# Side-chain swaps in a minibinder against a Sulfolobaceae methyltransferase-domain protein

The target was a methyltransferase type 11 domain-containing protein from the archaeal family Sulfolobaceae. Its modelled binding site combined an exposed strand edge with the long loop that follows it.

Target sequence: MYRRKPNPYVKLINGDKIIDVGCGSGQNCDQFKGRLVICLDLSLNQLNQARKKGCQNLVQADMEYLPFRDSSVDSLAYIASLHHLRDPSQALGEAQRVLKDKGEILVTVWLVQLKFFFLRRYIIKRSLINGKEVRRFYRLYYPWELKRIMESKGFVTKIYKLYRVNSLLPNNSLYYGIKSTA

Starting binder, 64 residues: MKLYEYPSKKIKDKEGRERPLVMITSNEELANEFVEDLNEYLEEAKKKGKKPTMRGFTESRKKK

The two are predicted to dock like this:
């Protein structure tokens, strides 16, 4: 049996207390050995899969209402998870709240693509999970849109780039930044 | 590894559906802090006659 590969950019995270927000089935948690990584997802089925993969700290929660104290977290990762919100503003407000001063944030999202009906911003994809049809909402991002959103929320950009996953054209963007001190 | 689950208590999500708030962790400090904050919130909600919600729990942790 092979496992899905972790996202290669999670190695940019240096903090000791990390929340993998929208962790899904837990493909990234083993990349943070020696640190406290908390895998957060709304789906218990996904968290059960993450547990089976060896993720040791699992929380069922909505990313728009993070159950953590103010300024208590070193790093947040939103790996292919923030794009499930039509408006990321509430979730990013919670990110600002729970991050310590100069805390890290890493975000990846899907970009608009021609294969999604000529660059449509909003799509619903069907998938089968345990034989049941599940429909997932996606808000796709234009190039550089994520950077502007993150900066409008007060994050200081360290790295922004577009990258490809099984595609000839960029289909993902990466934002890595820090919470500015107020 | 310890299983920390707030038994028999359910918190409403943003769609109003009741769900248990679940944490599974091998880290005792994380578990103790979480349970302490959750119990405090639930007692405050009970005293005020308010139904507990995920948003309410989040708001209660802002004061920490």
């Amino acid at each position: 049996m092979y496992r899905r590969k972790p996202n290669p950019y999670v190695k940019l995270i240096n903090g000791d207390k990390i929340i993998d927000v929208g962790c899904g089935s837990g493909q990234n948690c083993d990349q943070f050995k020696g640190r406290l990584v908390i895998c957060l997802d709304l789906s218990l089925n996904q968290l059960n899969q993450a547990r089976k993969k060896g993720c040791q700290n699992l929380v069922q929660a909505d990313m728009e209402y993070l159950p953590f104290r103010d300024s208590s977290v070193d790093s947040l990762a939103y790996i292919a998870s923030l794009h499930h919100l039509r408006d990321p503003s509430q979730a990013l407000g919670e990110a600002q709240r729970v991050l310590k001063d100069k805390g890290e944030i890493l975000v990846t999202v899907w970009l608009v693509q021609l294969k999604f009906f000529f660059l449509r911003r909003y799509i619903i994809k069907r998938s089968l999970i345990n034989g049941k049809e599940v429909r997932r909402f996606y808000r796709l991002y234009y190039p550089w849109e994520l950077k502007r959103i993150m900066e409008s929320k007060g994050f200081v950009t360290k790295i922004y780039k577009l990258y490809r996953v099984n595609s000839l054209l960029p289909n993902n963007s990466l934002y890595y930044g820090i919470k500015s001190t107020a | 590894m310890k299983l920390y689950e707030y038994p028999s208590k359910k918190i409403k999500d943003k769609e109003g559906r009741e769900r248990p708030l679940v944490m599974i962790t091998s880290n005792e400090e994380l578990a103790n802090e979480f349970v302490e904050d959750l119990n405090e919130y639930l007692e405050e909600a009970k005293k005020k006659g308010k139904k507990p919600t995920m948003r309410g729990f989040t708001e209660s942790r802002k004061k920490k």

All structures and binding outcomes described here were predicted by computer, and none was measured.

At the start, the binder's third strand paired with the target backbone at L58 and Q60. Its first helix faced target I38, N57 and R69, and its second helix lay along the target loop from Y65 to D70. Each variant was made from the working design, meaning the best one so far, and compared with it.

## V22K

Swapping V22 for lysine in the binder's third strand left predicted affinity about the same. The backbone hydrogen bond to target Q60 survived, but the valine's packing against target L44 did not. Among other shifts, binder R19 gained a salt bridge to target D62 while binder K14 lost one to target E64, so gains and losses may have cancelled. Valine stayed.

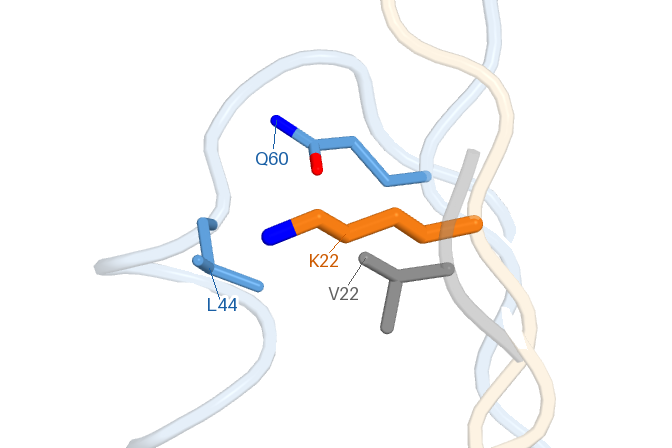
V22K beside target L44 and Q60, with the old side chain in gray, the new one in orange and target residues in blue. Throughout, dashed lines are the polar contacts of just the one model drawn; the description keeps to bonds found in a majority of the models.

## K64W

K64W, at the binder's C-terminus, made no real difference to computed binding and was not kept. Tryptophan rested against target R69 as lysine had, while binder R61 lost its hydrogen bond to the backbone of target P67. The large ring found no additional partner.

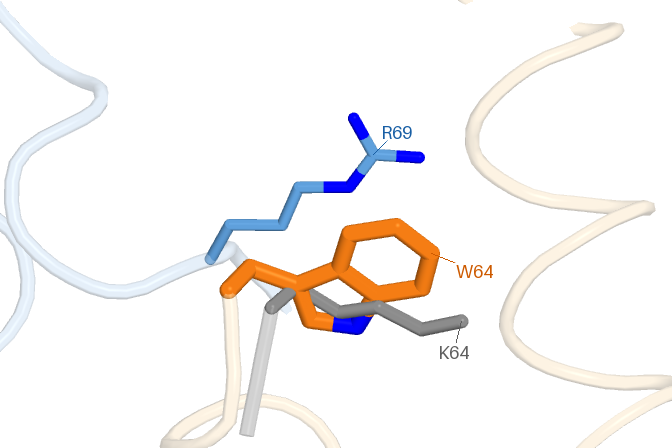
K64W with target R69.

## E33P

With E33P in the first helix, the variant was predicted to bind about as well as the working design. Glutamate had formed a salt bridge with target R69, which proline only grazed. Proline also tends to disturb helices, so the contacts did not readily explain this tolerance, although binder D37 still paired with that arginine. Glutamate was retained.

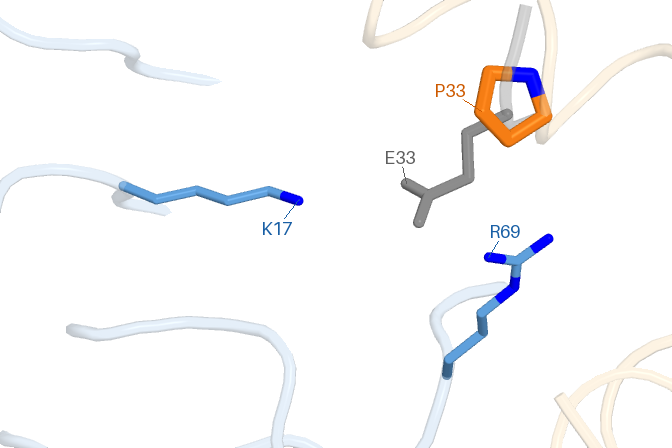
E33P near target K17 and R69.

## L30V

Predicted affinity decreased with L30V, also in the first helix, and the swap was dropped. Leucine had lain against target I38 and N57. The variant could not be placed reliably on the target, so any explanation is an inference: valine is shorter and less comfortable in a helix, and this version of the interface may have had little support to spare.

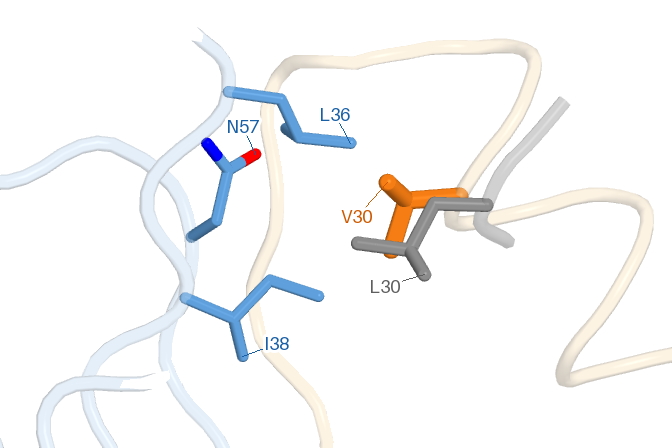
L30V with target L36, I38 and N57.

## R55Y

The R55Y variant, altered in the second helix, was expected to be a weaker binder and was set aside. Arginine had leaned on target Y65. Two tyrosines can pack well together, but no dependable model of the complex emerged. Perhaps the rigid ring was harder to accommodate than the flexible arginine.

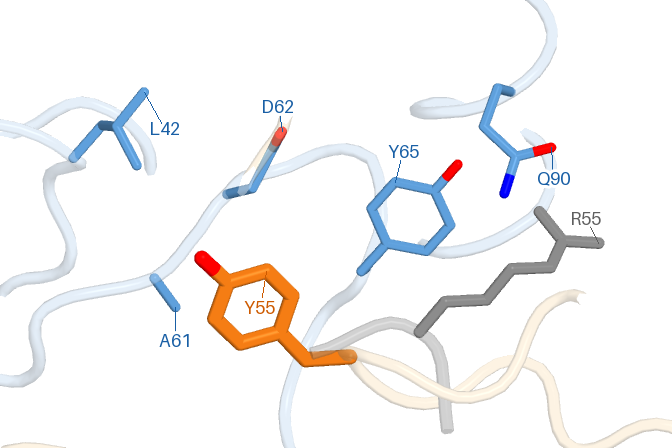
R55Y among target L42, A61, D62, Y65 and Q90.

## I24K

Computed binding held steady when I24K was introduced in the third strand. Isoleucine had touched target R51 and L58. Lysine preserved both the packing and the backbone hydrogen bond with L58, though it brought a positive charge near R51. That tolerance suggested that strand pairing mattered more here than side-chain identity. The working design was unchanged.

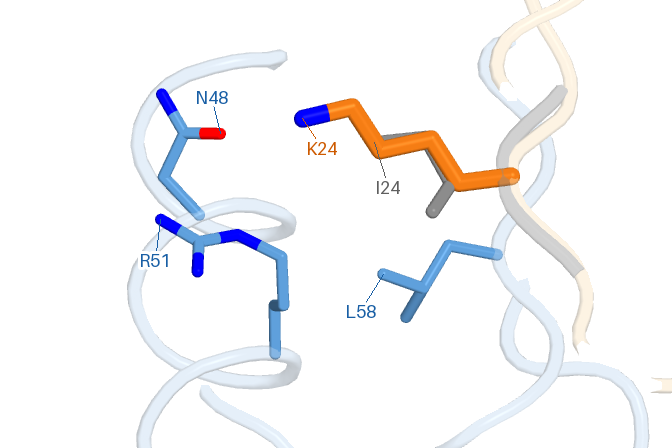
I24K alongside target N48, R51 and L58.

## L30E

L30E, in the first helix, was predicted to bind worse, so leucine remained. There was no trustworthy bound arrangement to inspect. A carboxylate is costly to strip of water, however, and would probably be a poor substitute for leucine against the hydrocarbon side chain of target I38.

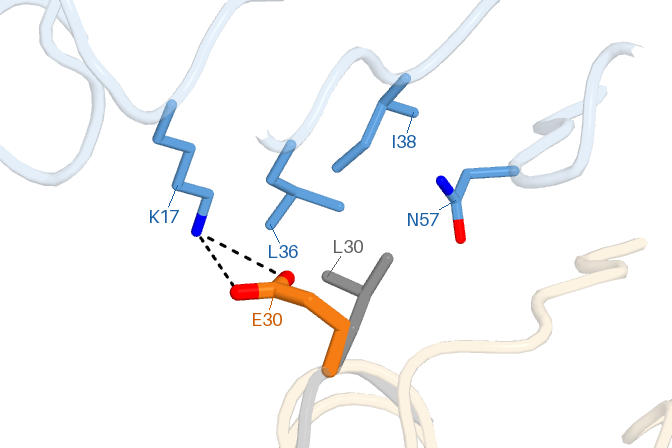
L30E with target K17, L36, I38 and N57.

## R61G

Computed binding went down with R61G in the second helix, and the swap was discarded. Arginine had stretched across target P67, F68 and R69 and hydrogen-bonded to the P67 backbone, despite sharing R69's positive charge. The variant's placement was uncertain, but glycine has no side chain to cover that surface and may also have loosened the helix.

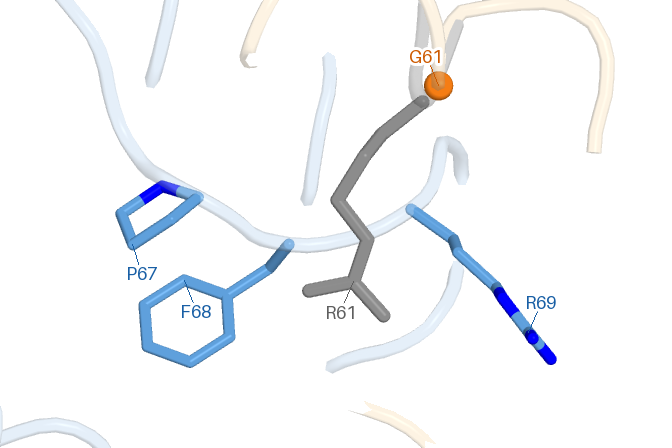
R61G opposite target P67, F68 and R69.

## I24F

The third-strand swap I24F was expected neither to enhance nor to reduce affinity. Phenylalanine reproduced isoleucine's contacts with target R51 and L58, including the backbone hydrogen bond, while binder V22 came away from target L44. Position 24 had now accepted both a charge and a ring without benefit, and it remained isoleucine.

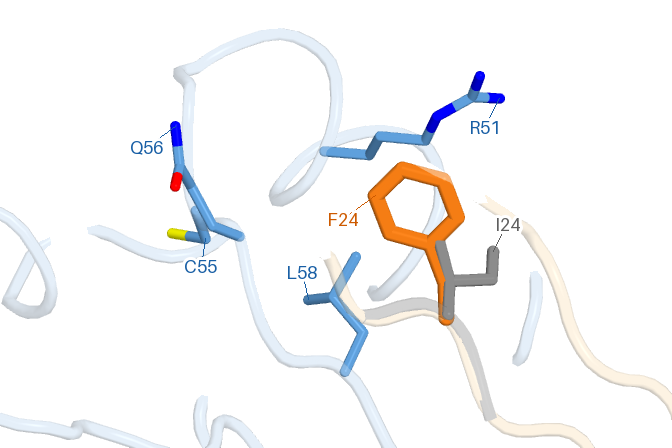
I24F with target R51, C55, Q56 and L58.

## R55G

R55G in the second helix left predicted binding roughly level and was not carried forward. Glycine hardly reached target Y65, and binder T58 also lost its hold on that residue. Binder K14 and M54 came against the tyrosine instead, and binder R19 met target L42. These replacements may have made up for the missing arginine.

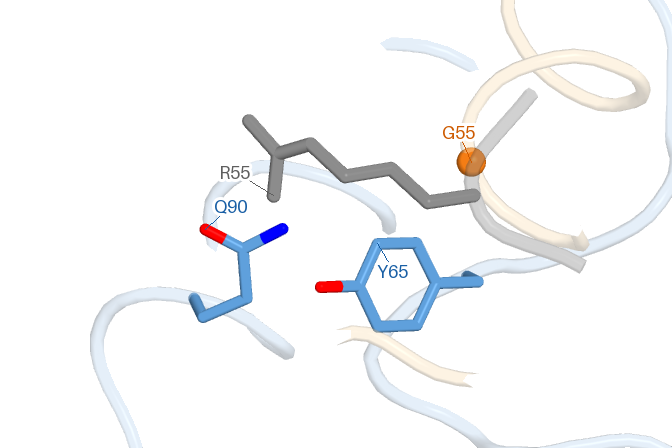
R55G near target Y65 and Q90.

## Y6I

Predicted affinity was essentially unmoved by Y6I in the binder's first strand. Neither residue made a consistent contact with the target, which fitted the neutral result. Binder K62 no longer sat near the like charge of target R97, with no evident benefit, and tyrosine stayed.

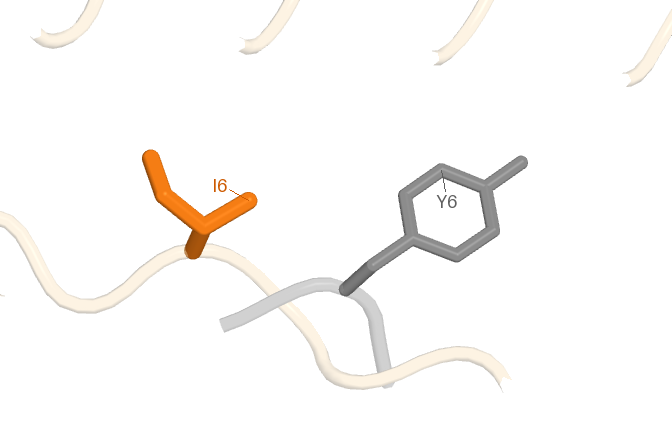
Y6I, with the old binder laid onto the new pose and no target residue near enough to draw.

## V22G

Predicted affinity increased with V22G in the third strand, and this variant became the working design. Glycine kept the backbone hydrogen bond to target Q60 while giving up the contact with L44. Elsewhere, binder S8 gained a hydrogen bond to target Q60, binder D13 met target Y65, and binder R19 formed a salt bridge with target D62.

In exchange, binder K14 lost its bridge to target E64, and binder I24 stopped packing against target R51 and L58. Glycine is usually a poor strand residue, but here it may have let the sheet settle differently. The R19 bridge alone was an unlikely explanation, since it had also appeared with V22K.

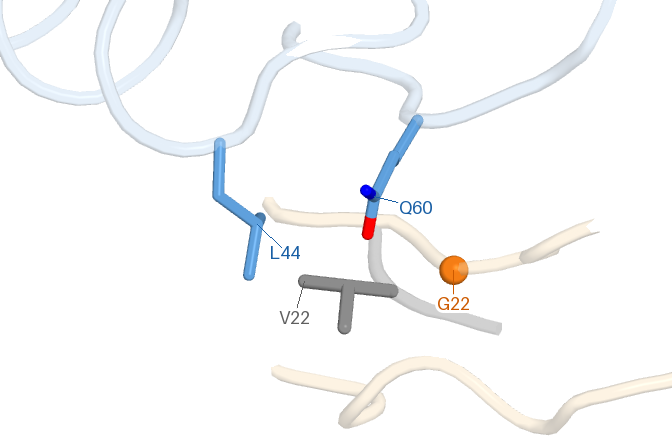
V22G beside target L44 and Q60.

## E33S

On the design now carrying G22, E33S in the first helix sent computed binding sharply down. Serine, short and uncharged, scarcely reached target R69, and the salt bridges to that arginine from both binder E33 and binder E36 disappeared. Glutamate was kept.

E33P had removed the same glutamate with little effect, but on the starting design. The difference could have reflected the altered background, the accompanying loss at E36 or the substituting residue itself, and these variants did not separate those possibilities.

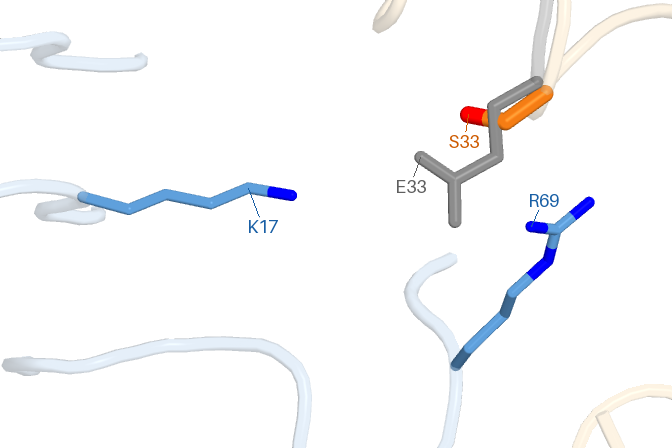
E33S near target K17 and R69.

## R61L

The second-helix variant R61L was predicted to bind far better and took over as the working design. Arginine had contacted target F68 and R69 and donated a hydrogen bond to the P67 backbone. Leucine gave up that bond but nestled against P67, F68 and R69, while binder T58 gained a contact with target E94.

The likely advantage was that leucine covered the loop without putting a positive charge beside target R69. Glycine had also removed the charge, on the earlier background, yet lowered predicted affinity, so nonpolar bulk appeared to matter too.

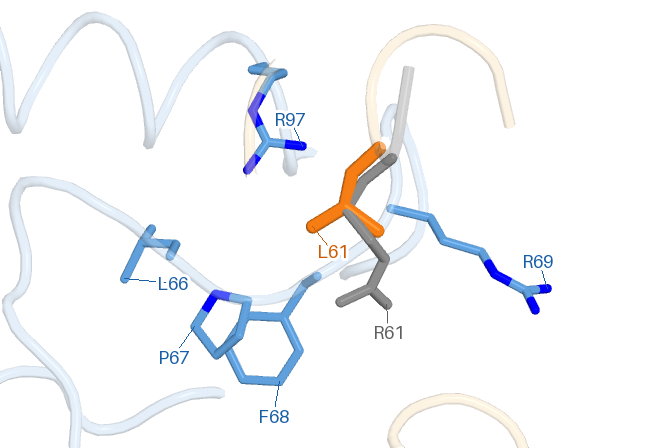
R61L with target L66, P67, F68, R69 and R97.

## R55E

Added to G22 and L61, the second-helix swap R55E was expected to enhance affinity, and it was carried forward. By this stage arginine only brushed target Y65. Glutamate packed against the tyrosine and hydrogen-bonded to it, and binder R19 also came into contact with it. A compact hydrogen-bond acceptor seemed to make use of a position where arginine had been dispensable and tyrosine unfavorable.

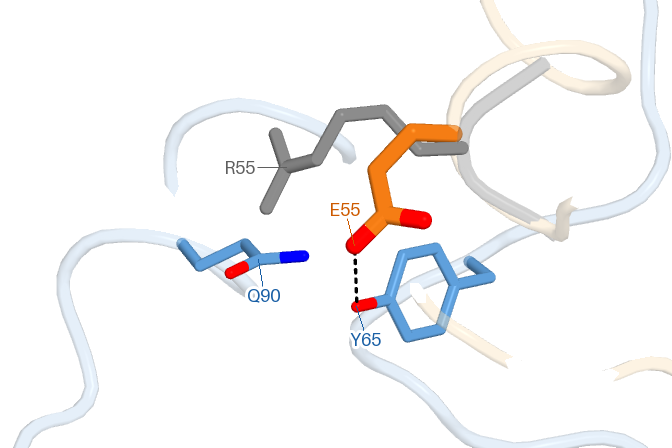
R55E near target Y65 and Q90.

## L30V alongside G22, E55 and L61

Repeated on this working design, L30V produced no appreciable change in predicted affinity and was not adopted. Valine touched target L36 and I38, where leucine had touched I38 and N57. Binder L21 and T25 gained contacts with target A61 and Q56, respectively, while binder M23 and K62 lost theirs with target V59 and R97. The same swap had lowered computed binding earlier, so better support elsewhere may have made the shorter side chain tolerable.

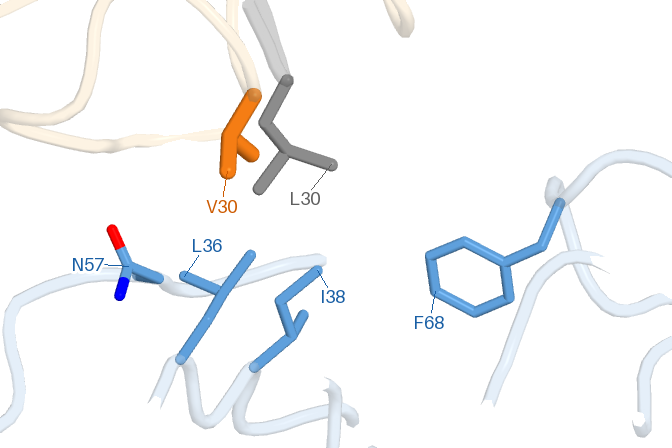
L30V with target L36, I38, N57 and F68.

## The design carrying V22G, R55E and R61L

The best design overall combined V22G, R55E and R61L, and it was expected to be a far stronger binder than the start, with a confidently modelled interface.

Final sequence: MKLYEYPSKKIKDKEGRERPLGMITSNEELANEFVEDLNEYLEEAKKKGKKPTMEGFTESLKKK

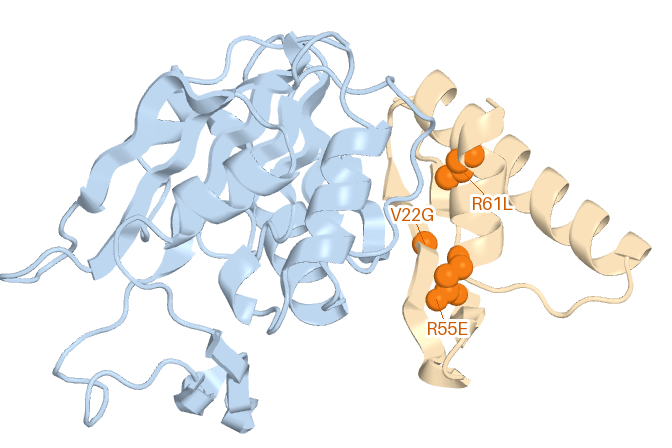
The whole final complex, with the target in pale blue, the binder in pale orange and side chains that differ from the start as orange spheres.

## What the predictions favored

Along the target's strand edge, the predictions favored backbone pairing from binder positions 22, 24 and 26 to target Q60, L58 and Q56. Glycine did best of the residues tried at 22, whereas 24 accepted quite different side chains. Nearby, target I38 was best served by a hydrophobic residue at binder position 30, with leucine more dependable than valine.

Along the target loop, they favored glutamate at binder position 55 against Y65, leucine at 61 across P67, F68 and R69, and the binder's acidic E33, E36 and D37 around target R69. The choices to avoid were glutamate at 30, tyrosine at 55, glycine or the positively charged arginine at 61 and, at least with G22 present, serine at 33.